The target was a bacterial plasmid stabilization system protein, with this sequence: MKINIRSSAIKDLKRIDKVNREKIHQKILLLKKFPNTSNIKKLTNFEPAYRLRAGCYRILFDVDGDVIEIGRILHRKNSY

The starting binder was this nanobody, numbered sequentially along its chain: QVQLQESGGGLVQAGGSLRLSCAASGTVTGPYAMGWYRQAPGKEREFVATIKRYGTTRYADSVKGRFTISRDNAKNTVYLQMNSLKPEDTAVYYCAVNLDMHLRRRGEFDYWGQGTQVTVSS

Predicted complex (target, then binder):
Amino acid sequence: MKINIRSSAIKDLKRIDKVNREKIHQKILLLKKFPNTSNIKKLTNFEPAYRLRAGCYRILFDVDGDVIEIGRILHRKNSY
Amino acid sequence: QVQLQESGGGLVQAGGSLRLSCAASGTVTGPYAMGWYRQAPGKEREFVATIKRYGTTRYADSVKGRFTISRDNAKNTVYLQMNSLKPEDTAVYYCAVNLDMHLRRRGEFDYWGQGTQVTVSS
Repeated sequence: MKINIRSSAIKDLKRIDKVNREKIHQKILLLKKFPNTSNIKKLTNFEPAYRLRAGCYRILFDVDGDVIEIGRILHRKNSY
Repeated sequence: QVQLQESGGGLVQAGGSLRLSCAASGTVTGPYAMGWYRQAPGKEREFVATIKRYGTTRYADSVKGRFTISRDNAKNTVYLQMNSLKPEDTAVYYCAVNLDMHLRRRGEFDYWGQGTQVTVSS
């Protein structure tokens, strides 16, 4: 799987401290094994369709062909 | 301010074919998702098909096998090839576009075209 981080997620990352950004990047790399990645929830009838847990943060992404598109990275209280 | 220009509608006999186009202009980046919806008189607008930037598609059950959605990312244009048309396909067809990926319910679109009439006679 190829990973694409969209501008919306890049903007979200800029508001997150360095320690949590590093943890989030490591979790994002695990998506190369999708769907064999743990801590993923499929969100029926929502866009983005998938959520990956990374501590207090949620990585919201979609799957489009062989590309994983990271759309948002939000604190859990601001996520689905 | 995105502008959507639909074309390709018209009158066709049952069993015939039409190809709809919708070009998105006024955008800096190419659309994340593009799609087609339709509305027949006295009915609610219904989903027809969507396509994402890298080719992932979804279709309504009523059109699977007969309709094909495609897109040209260089032209920011979405197409709907409609084959084996039936009178129940008669509707105004609307182009819909999302430029970016943010939290929303599936089927919610930010930009809509004005629609093109498709009429299928028996």

Every structure and every effect on binding described here came from computation, not experiment.

The first design altered the binder by Met101Thr, and its predicted grip on the target loosened. Met101, in CDR3, had lain against the target's Arg6, Pro48, Phe61, Asp62, Glu69 and Gly71. Threonine stayed against Arg6 and Gly71 and made hydrogen bonds to Ser8 and the Gly71 backbone, but let go of the rest. Those polar contacts apparently could not replace methionine's long reach, so the starting binder remained the baseline.

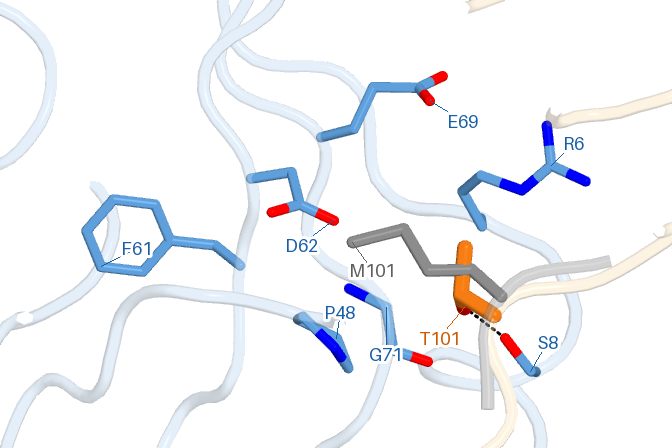
Met101Thr near the target's Arg6, Ser8, Pro48, Phe61 and Gly71, with the old side chain gray, the new one orange and target residues blue. Each close-up shows one of several predicted models, with close polar atoms joined by dashes; the text follows the consensus of the predictions, so the two can differ.

Relative to that baseline, Tyr54Val/Arg104Lys made the predicted interaction far weaker. Tyr54, in CDR2, had rested on the target's Asp64, Val67 and Glu69, while Arg104, in CDR3, had used its backbone to hydrogen-bond with the target's Glu47 and Tyr80. The variant had no reliable modelled placement, so we could neither read its contacts nor divide the blame between the changes. Both were dropped.

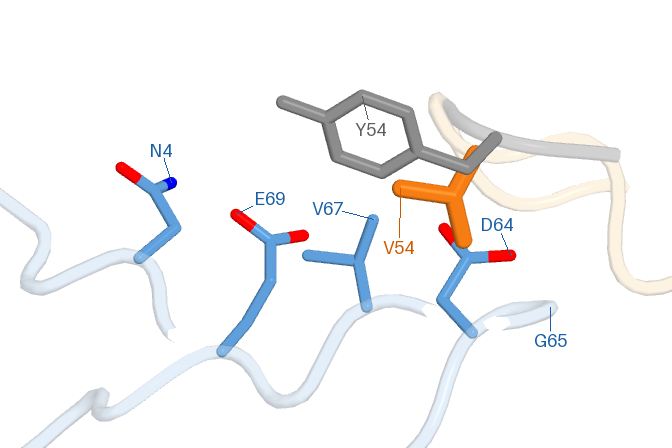
Tyr54Val, laid onto the earlier design's pose, near the target's Asp64, Val67 and Glu69.

Once Tyr54Phe was introduced, the nanobody became a tighter binder in the prediction. Phenylalanine kept the backbone hydrogen bond to the target's Asp64 and still covered Asp64, Val67 and Glu69. The contacts alone did not explain the gain, though tyrosine's hydroxyl had shown no bonding partner on the target, and a plain ring may have been easier to bury. This design became the baseline.

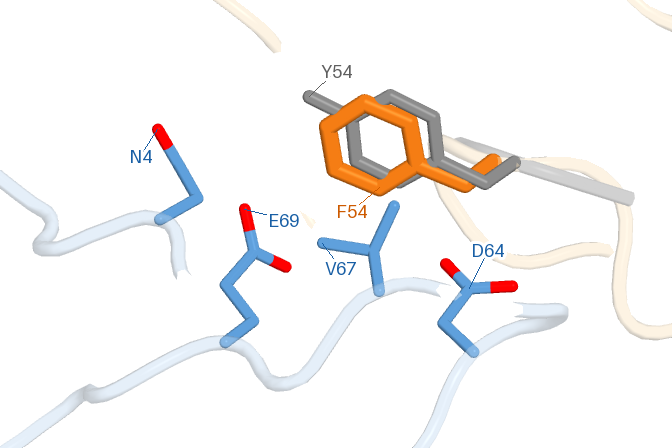
Tyr54Phe beside the target's Asn4, Asp64, Val67 and Glu69.

The Met101Phe variant's predicted affinity for the target decreased. The ring kept most of methionine's neighbours on the target, adding Leu60 and Asp62 while losing Ile70. So a shortage of contacts was not the evident problem; perhaps a rigid ring fitted this surface less comfortably than a flexible chain. Met101 stayed.

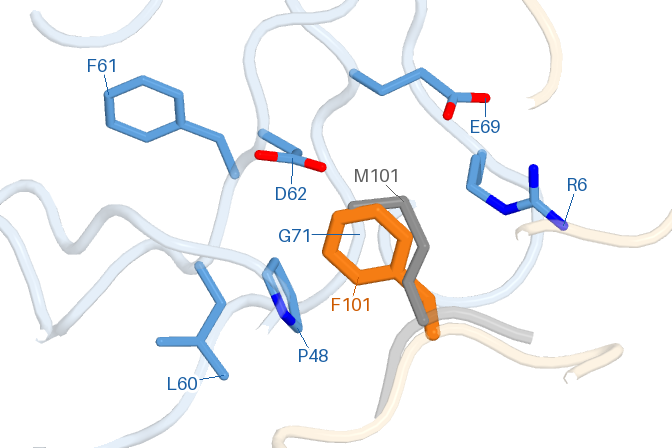
Met101Phe among the target's Arg6, Pro48, Leu60, Phe61, Asp62, Glu69 and Gly71.

The binder bearing Phe54Ser/His102Phe was predicted to stick far worse than the baseline. Serine removed the ring that had covered the target's Asp64, Val67 and Glu69, and phenylalanine replaced a CDR3 histidine that had only grazed the target's Glu47, Pro48 and Arg72. No dependable complex emerged. Losing the ring was a plausible cause, but either change could have contributed, and neither was kept.

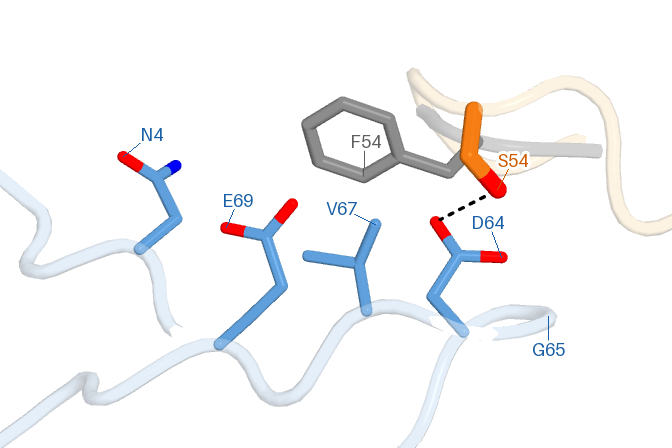
Phe54Ser near the target's Asp64, Val67 and Glu69.

Next the binder was altered by Ala33Leu, which tightened its predicted grip. Ala33, in CDR1, had made no consistent contact, and leucine merely brushed the target's Glu47. The larger differences were in CDR3: His102 now leaned on and hydrogen-bonded to the target's Arg72, and Leu103 met the target's Leu43, although Arg106 gave up a hydrogen bond to the target's Asn45. Leucine may therefore have acted indirectly, by helping to position that loop. It joined Phe54 in the baseline.

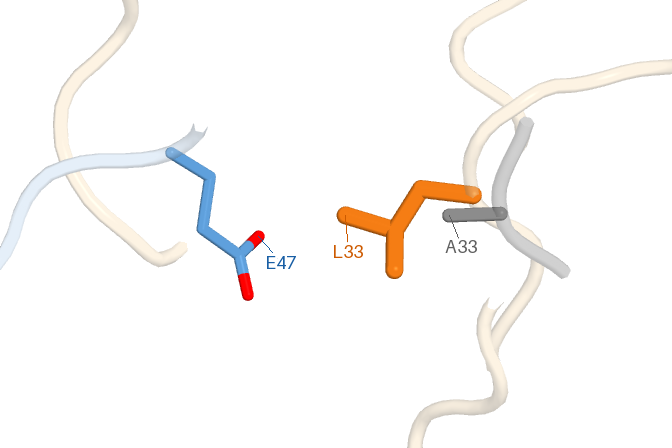
Ala33Leu beside the target's Glu47.

Against this new baseline, Leu33Asp/Phe54Val made the computed interaction much weaker. Asp33 placed a negative charge close to the target's Glu47. Val54 held on to the target's Asp64 but no longer reached Val67 or Glu69, and the binder's Tyr32 lost its hold on the target's Asp62. Charge repulsion and reduced coverage were both reasonable explanations, and this design could not separate them. The pair was discarded.

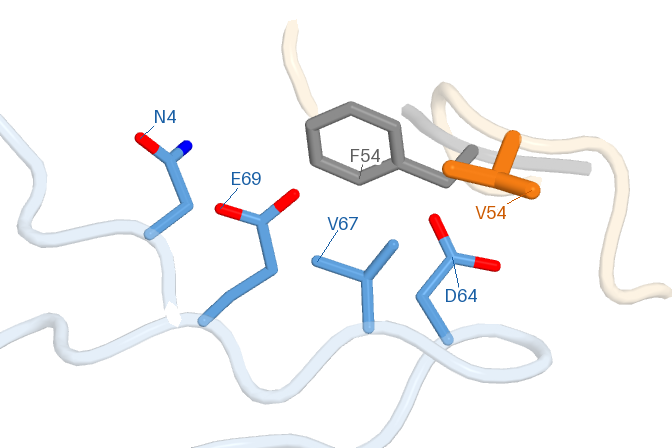
Phe54Val near the target's Asn4, Asp64, Val67 and Glu69.

With Tyr32Phe/Lys52Gln in place, the nanobody became a far weaker binder in the model. Both original residues had engaged the target's Asp62, Tyr32 from CDR1 through a hydrogen bond and Lys52 from CDR2 through a salt bridge. Phe32, lacking the hydroxyl, lay against the target's Arg6 and Glu47, while neutral Gln52 touched only Asp64. Leaving Asp62 without either partner probably mattered, even though the binder's Arg104 gained a salt bridge to the target's Glu47. Neither change went forward.

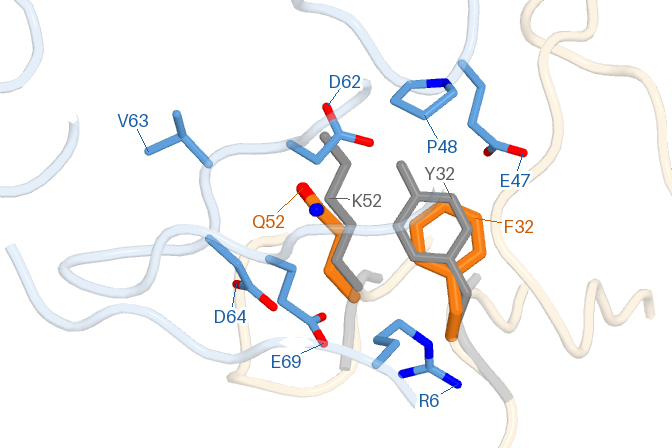
Tyr32Phe/Lys52Gln near the target's Arg6, Glu47, Asp62 and Asp64.

Met101Phe was then tried on the baseline containing Leu33, and predicted affinity fell sharply. The ring touched the same target residues as methionine, but the surroundings shifted. The binder's Gly30 and Leu99 both lost backbone hydrogen bonds to the target's Arg6, and its Tyr32 no longer pressed against the target's Asp62. This suggested that the ring's bulk was accommodated at its neighbours' expense, and methionine was retained.

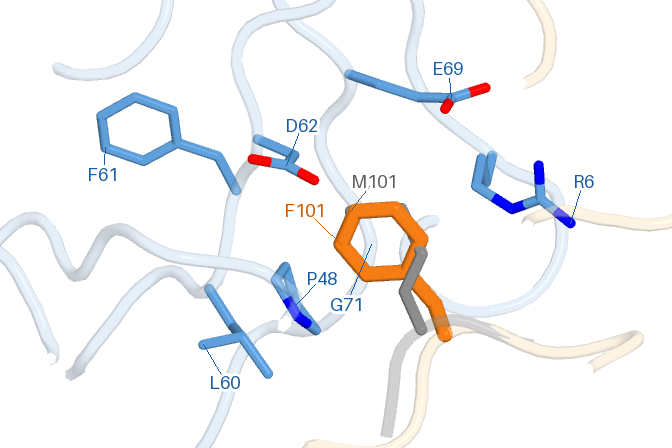
Met101Phe surrounded by the target's Arg6, Pro48, Phe61, Asp62, Glu69 and Gly71.

The binder carrying Lys52Tyr was expected to hold the target far less well than the baseline. Tyrosine still lay against the target's Asp62 and Asp64, and it hydrogen-bonded to Glu47 and Asp62, but it could not supply lysine's salt bridge. The binder also lost the backbone bonds from Gly30 and Leu99 to the target's Arg6, and the salt bridge from Arg53 to the target's Glu69. A slender, positive side chain seemed better suited to this acidic patch, and Lys52 stayed.

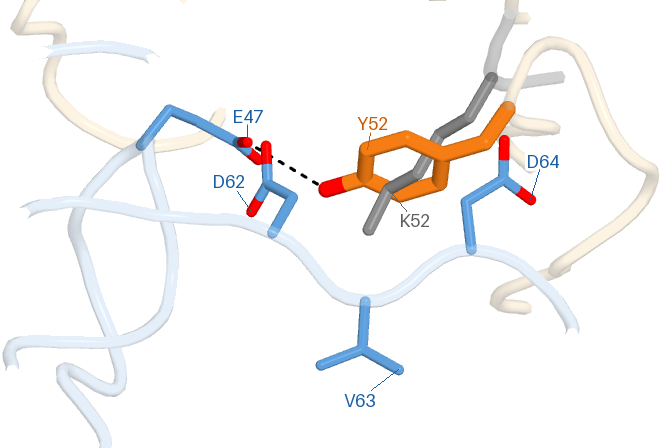
Lys52Tyr beside the target's Glu47, Asp62 and Asp64.

Altering the binder by Met101Tyr greatly loosened its modelled grip. Tyrosine lay against the target's Arg6, Pro48, Phe61 and Gly71 and hydrogen-bonded to the backbones of Asp62 and Glu69. Meanwhile, the binder's Tyr32 and His102 lost their close fit against the target's Asp62 and Arg72, respectively. As with threonine, new hydrogen bonds did not rescue the change, and as with phenylalanine, the ring may have been too unyielding. The baseline stood.

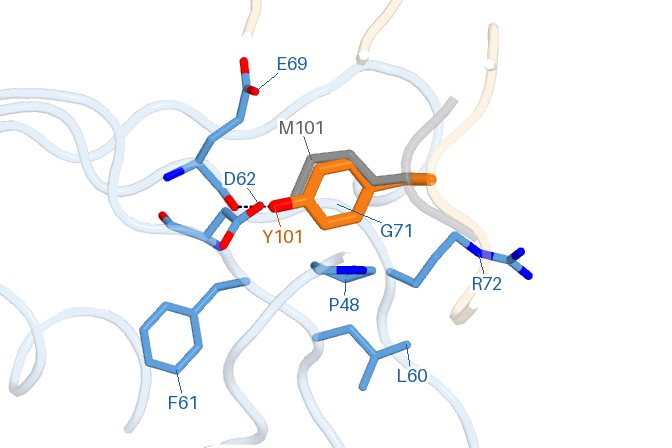
Met101Tyr among the target's Pro48, Phe61, Asp62, Glu69 and Gly71.

Compared with the baseline, Phe54Arg made the predicted interaction far weaker. Arginine still spanned the target's Asp64, Val67 and Glu69, and even formed a salt bridge with Glu69. But the binder's neighbouring Arg53 lost its own bridge to that glutamate, so one ion pair had simply replaced another. The binder's Gly55 and Gly30 also lost backbone bonds to the target's Asp64 and Arg6, respectively. Despite the acids nearby, this site appeared to prefer a nonpolar ring, and Phe54 remained.

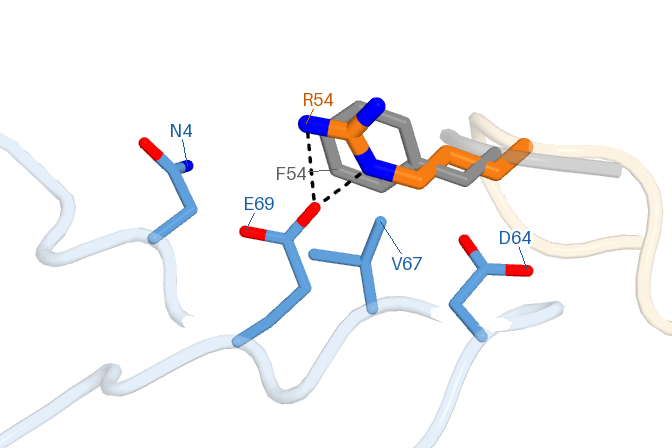
Phe54Arg beside the target's Asn4, Asp64, Val67 and Glu69.

Once Gly30Asn/Leu99Pro was introduced, the nanobody was predicted to bind more tightly. Position 30 in CDR1 and position 99 in CDR3 each made a backbone hydrogen bond to the target's Arg6, both before and after. The gains came elsewhere: the binder's Tyr32 reached the target's Pro48, and its Arg53 and Phe54 engaged the target's Asn4, although its Arg106 slipped off the target's Glu47. Replacing a glycine and introducing a proline can both restrict a backbone, so the loops may have been steadied. Neither change could be credited alone, and both entered the baseline.

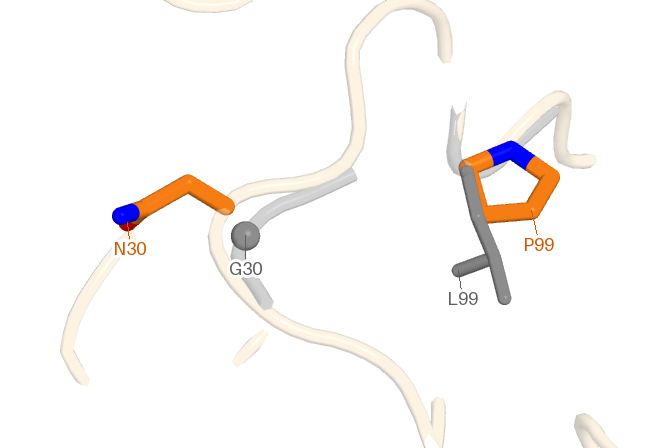
Gly30Asn/Leu99Pro, with no target residue close enough to be drawn.

The Tyr32Asp/Arg104Asp variant's computed affinity dropped steeply. Tyr32 had rested against the target's Glu47, Pro48 and Asp62 and hydrogen-bonded to Asp62, while Arg104 had paired backbone to backbone with the target's Glu47. The variant could not be placed on the target with any certainty. Bringing negative charges toward these acidic residues was a likely difficulty, as was losing the tyrosine ring, and the design was set aside.

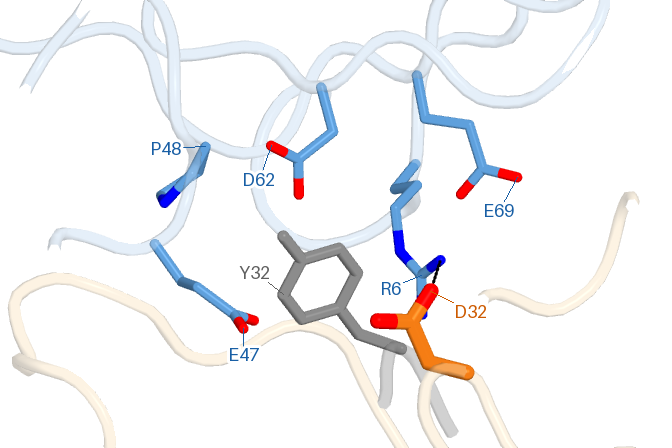
Tyr32Asp near the target's Arg6, Glu47, Pro48, Asp62 and Glu69.

The binder bearing Gly55Leu was predicted to stick about as well as the baseline. Gly55, in CDR2, had made a backbone hydrogen bond to the target's Asp64, whereas leucine only skimmed that residue. That bond seemed dispensable here, and the larger side chain found little to hold. With no clear gain, glycine was kept.

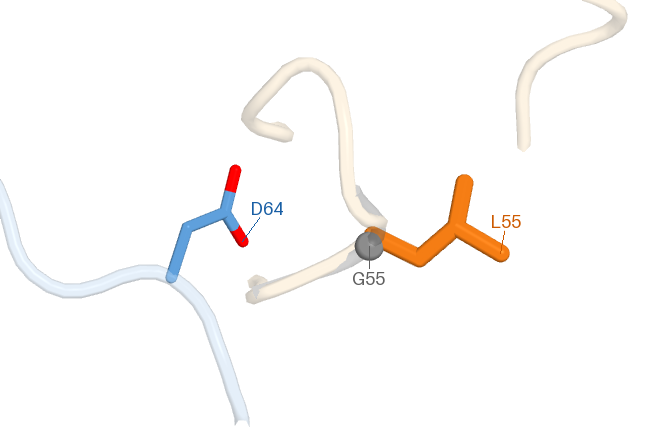
Gly55Leu beside the target's Asp64.

The binder was then altered by Asn30Gln/Leu33Ile, and its predicted grip stayed much as it was. Gln30 preserved the backbone bond to the target's Arg6, and Ile33 sat more firmly against the target's Glu47 than leucine had. The binder's Arg106 also regained Glu47, while its Met101 lost touch with the target's Asp62. These conservative changes appeared to trade small gains for small losses, and they were not adopted.

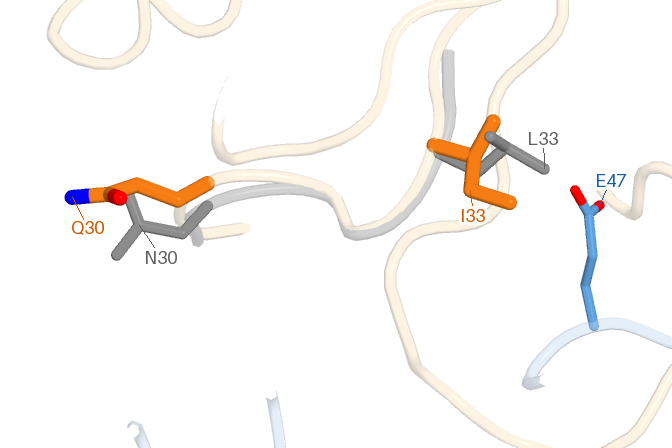
Asn30Gln/Leu33Ile near the target's Glu47.

Relative to the baseline, Gly107Asn made the modelled interaction neither appreciably stronger nor weaker. Gly107, in CDR3, had been only marginally in touch with the target's Glu47, and asparagine found no lasting partner. The position seemed too peripheral for this change to matter, so the baseline was left alone.

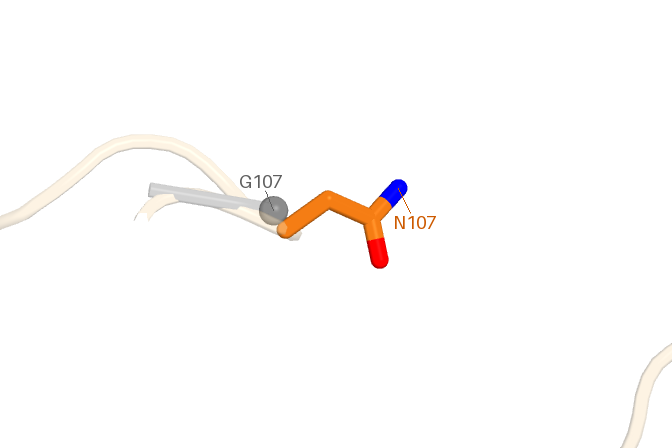
Gly107Asn, with no target residue near enough to be shown.

Once Phe54Asn was introduced, the nanobody became a much weaker binder in the prediction. Phenylalanine had covered the target's Asn4, Asp64, Val67 and Glu69, with a backbone bond to Asp64; asparagine scarcely reached Asp64. The binder's Arg53 also lost its hydrogen bond to the target's Asn4, and its Asn30 lost the bond to the target's Arg6. A small polar side chain apparently could not stand in for the ring's broad face, and the change was rejected.

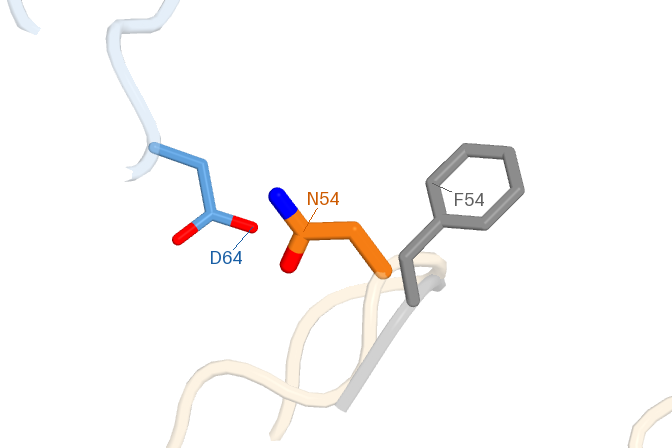
Phe54Asn near the target's Asp64, with the old binder laid onto the new pose.

The best design overall therefore carried Gly30Asn/Ala33Leu/Tyr54Phe/Leu99Pro. It was predicted to bind far better than the starting nanobody, with a confidently modelled interface, and this was its sequence: QVQLQESGGGLVQAGGSLRLSCAASGTVTNPYLMGWYRQAPGKEREFVATIKRFGTTRYADSVKGRFTISRDNAKNTVYLQMNSLKPEDTAVYYCAVNPDMHLRRRGEFDYWGQGTQVTVSS

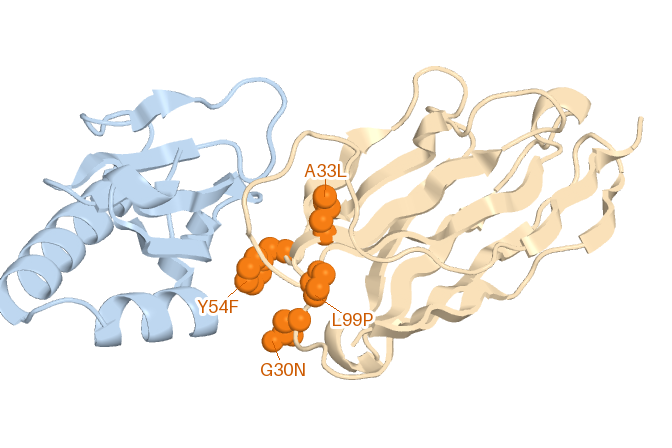
The whole final complex, with the target pale blue, the binder pale orange and the side chains that differ from the start as orange spheres.

So what did this target want from a binder? The predictions favored a flexible, nonpolar methionine at binder position 101, lying across the target's Arg6, Pro48, Phe61, Asp62, Glu69 and Gly71; threonine and both aromatic replacements fared worse. At binder position 54, they favored phenylalanine over the target's Asn4, Asp64, Val67 and Glu69. They also favored keeping partners for the target's Asp62: a positive lysine at binder position 52 and probably tyrosine at 32, though that tyrosine was never changed alone.

Around those positions, the predictions favored a medium-sized aliphatic residue at binder position 33, and Asn30 with Pro99, perhaps for loop shape rather than side-chain contact. The modelled interface also included the binder's Arg53 bridging to the target's Glu69, its Thr56 bonding to the target's Asp64 and Gly65, and its residues 102 to 106 meeting the target's Arg72, Leu43, Asn45, Phe46 and Glu47, although none of these was tested singly.

The changes to avoid, by these predictions, were rings at binder positions 52 or 101, small or charged residues at 54, and probably acidic side chains facing the target's Glu47 and Asp62. A new hydrogen bond or salt bridge was no guarantee of better predicted binding, especially when neighbouring contacts were lost along the way.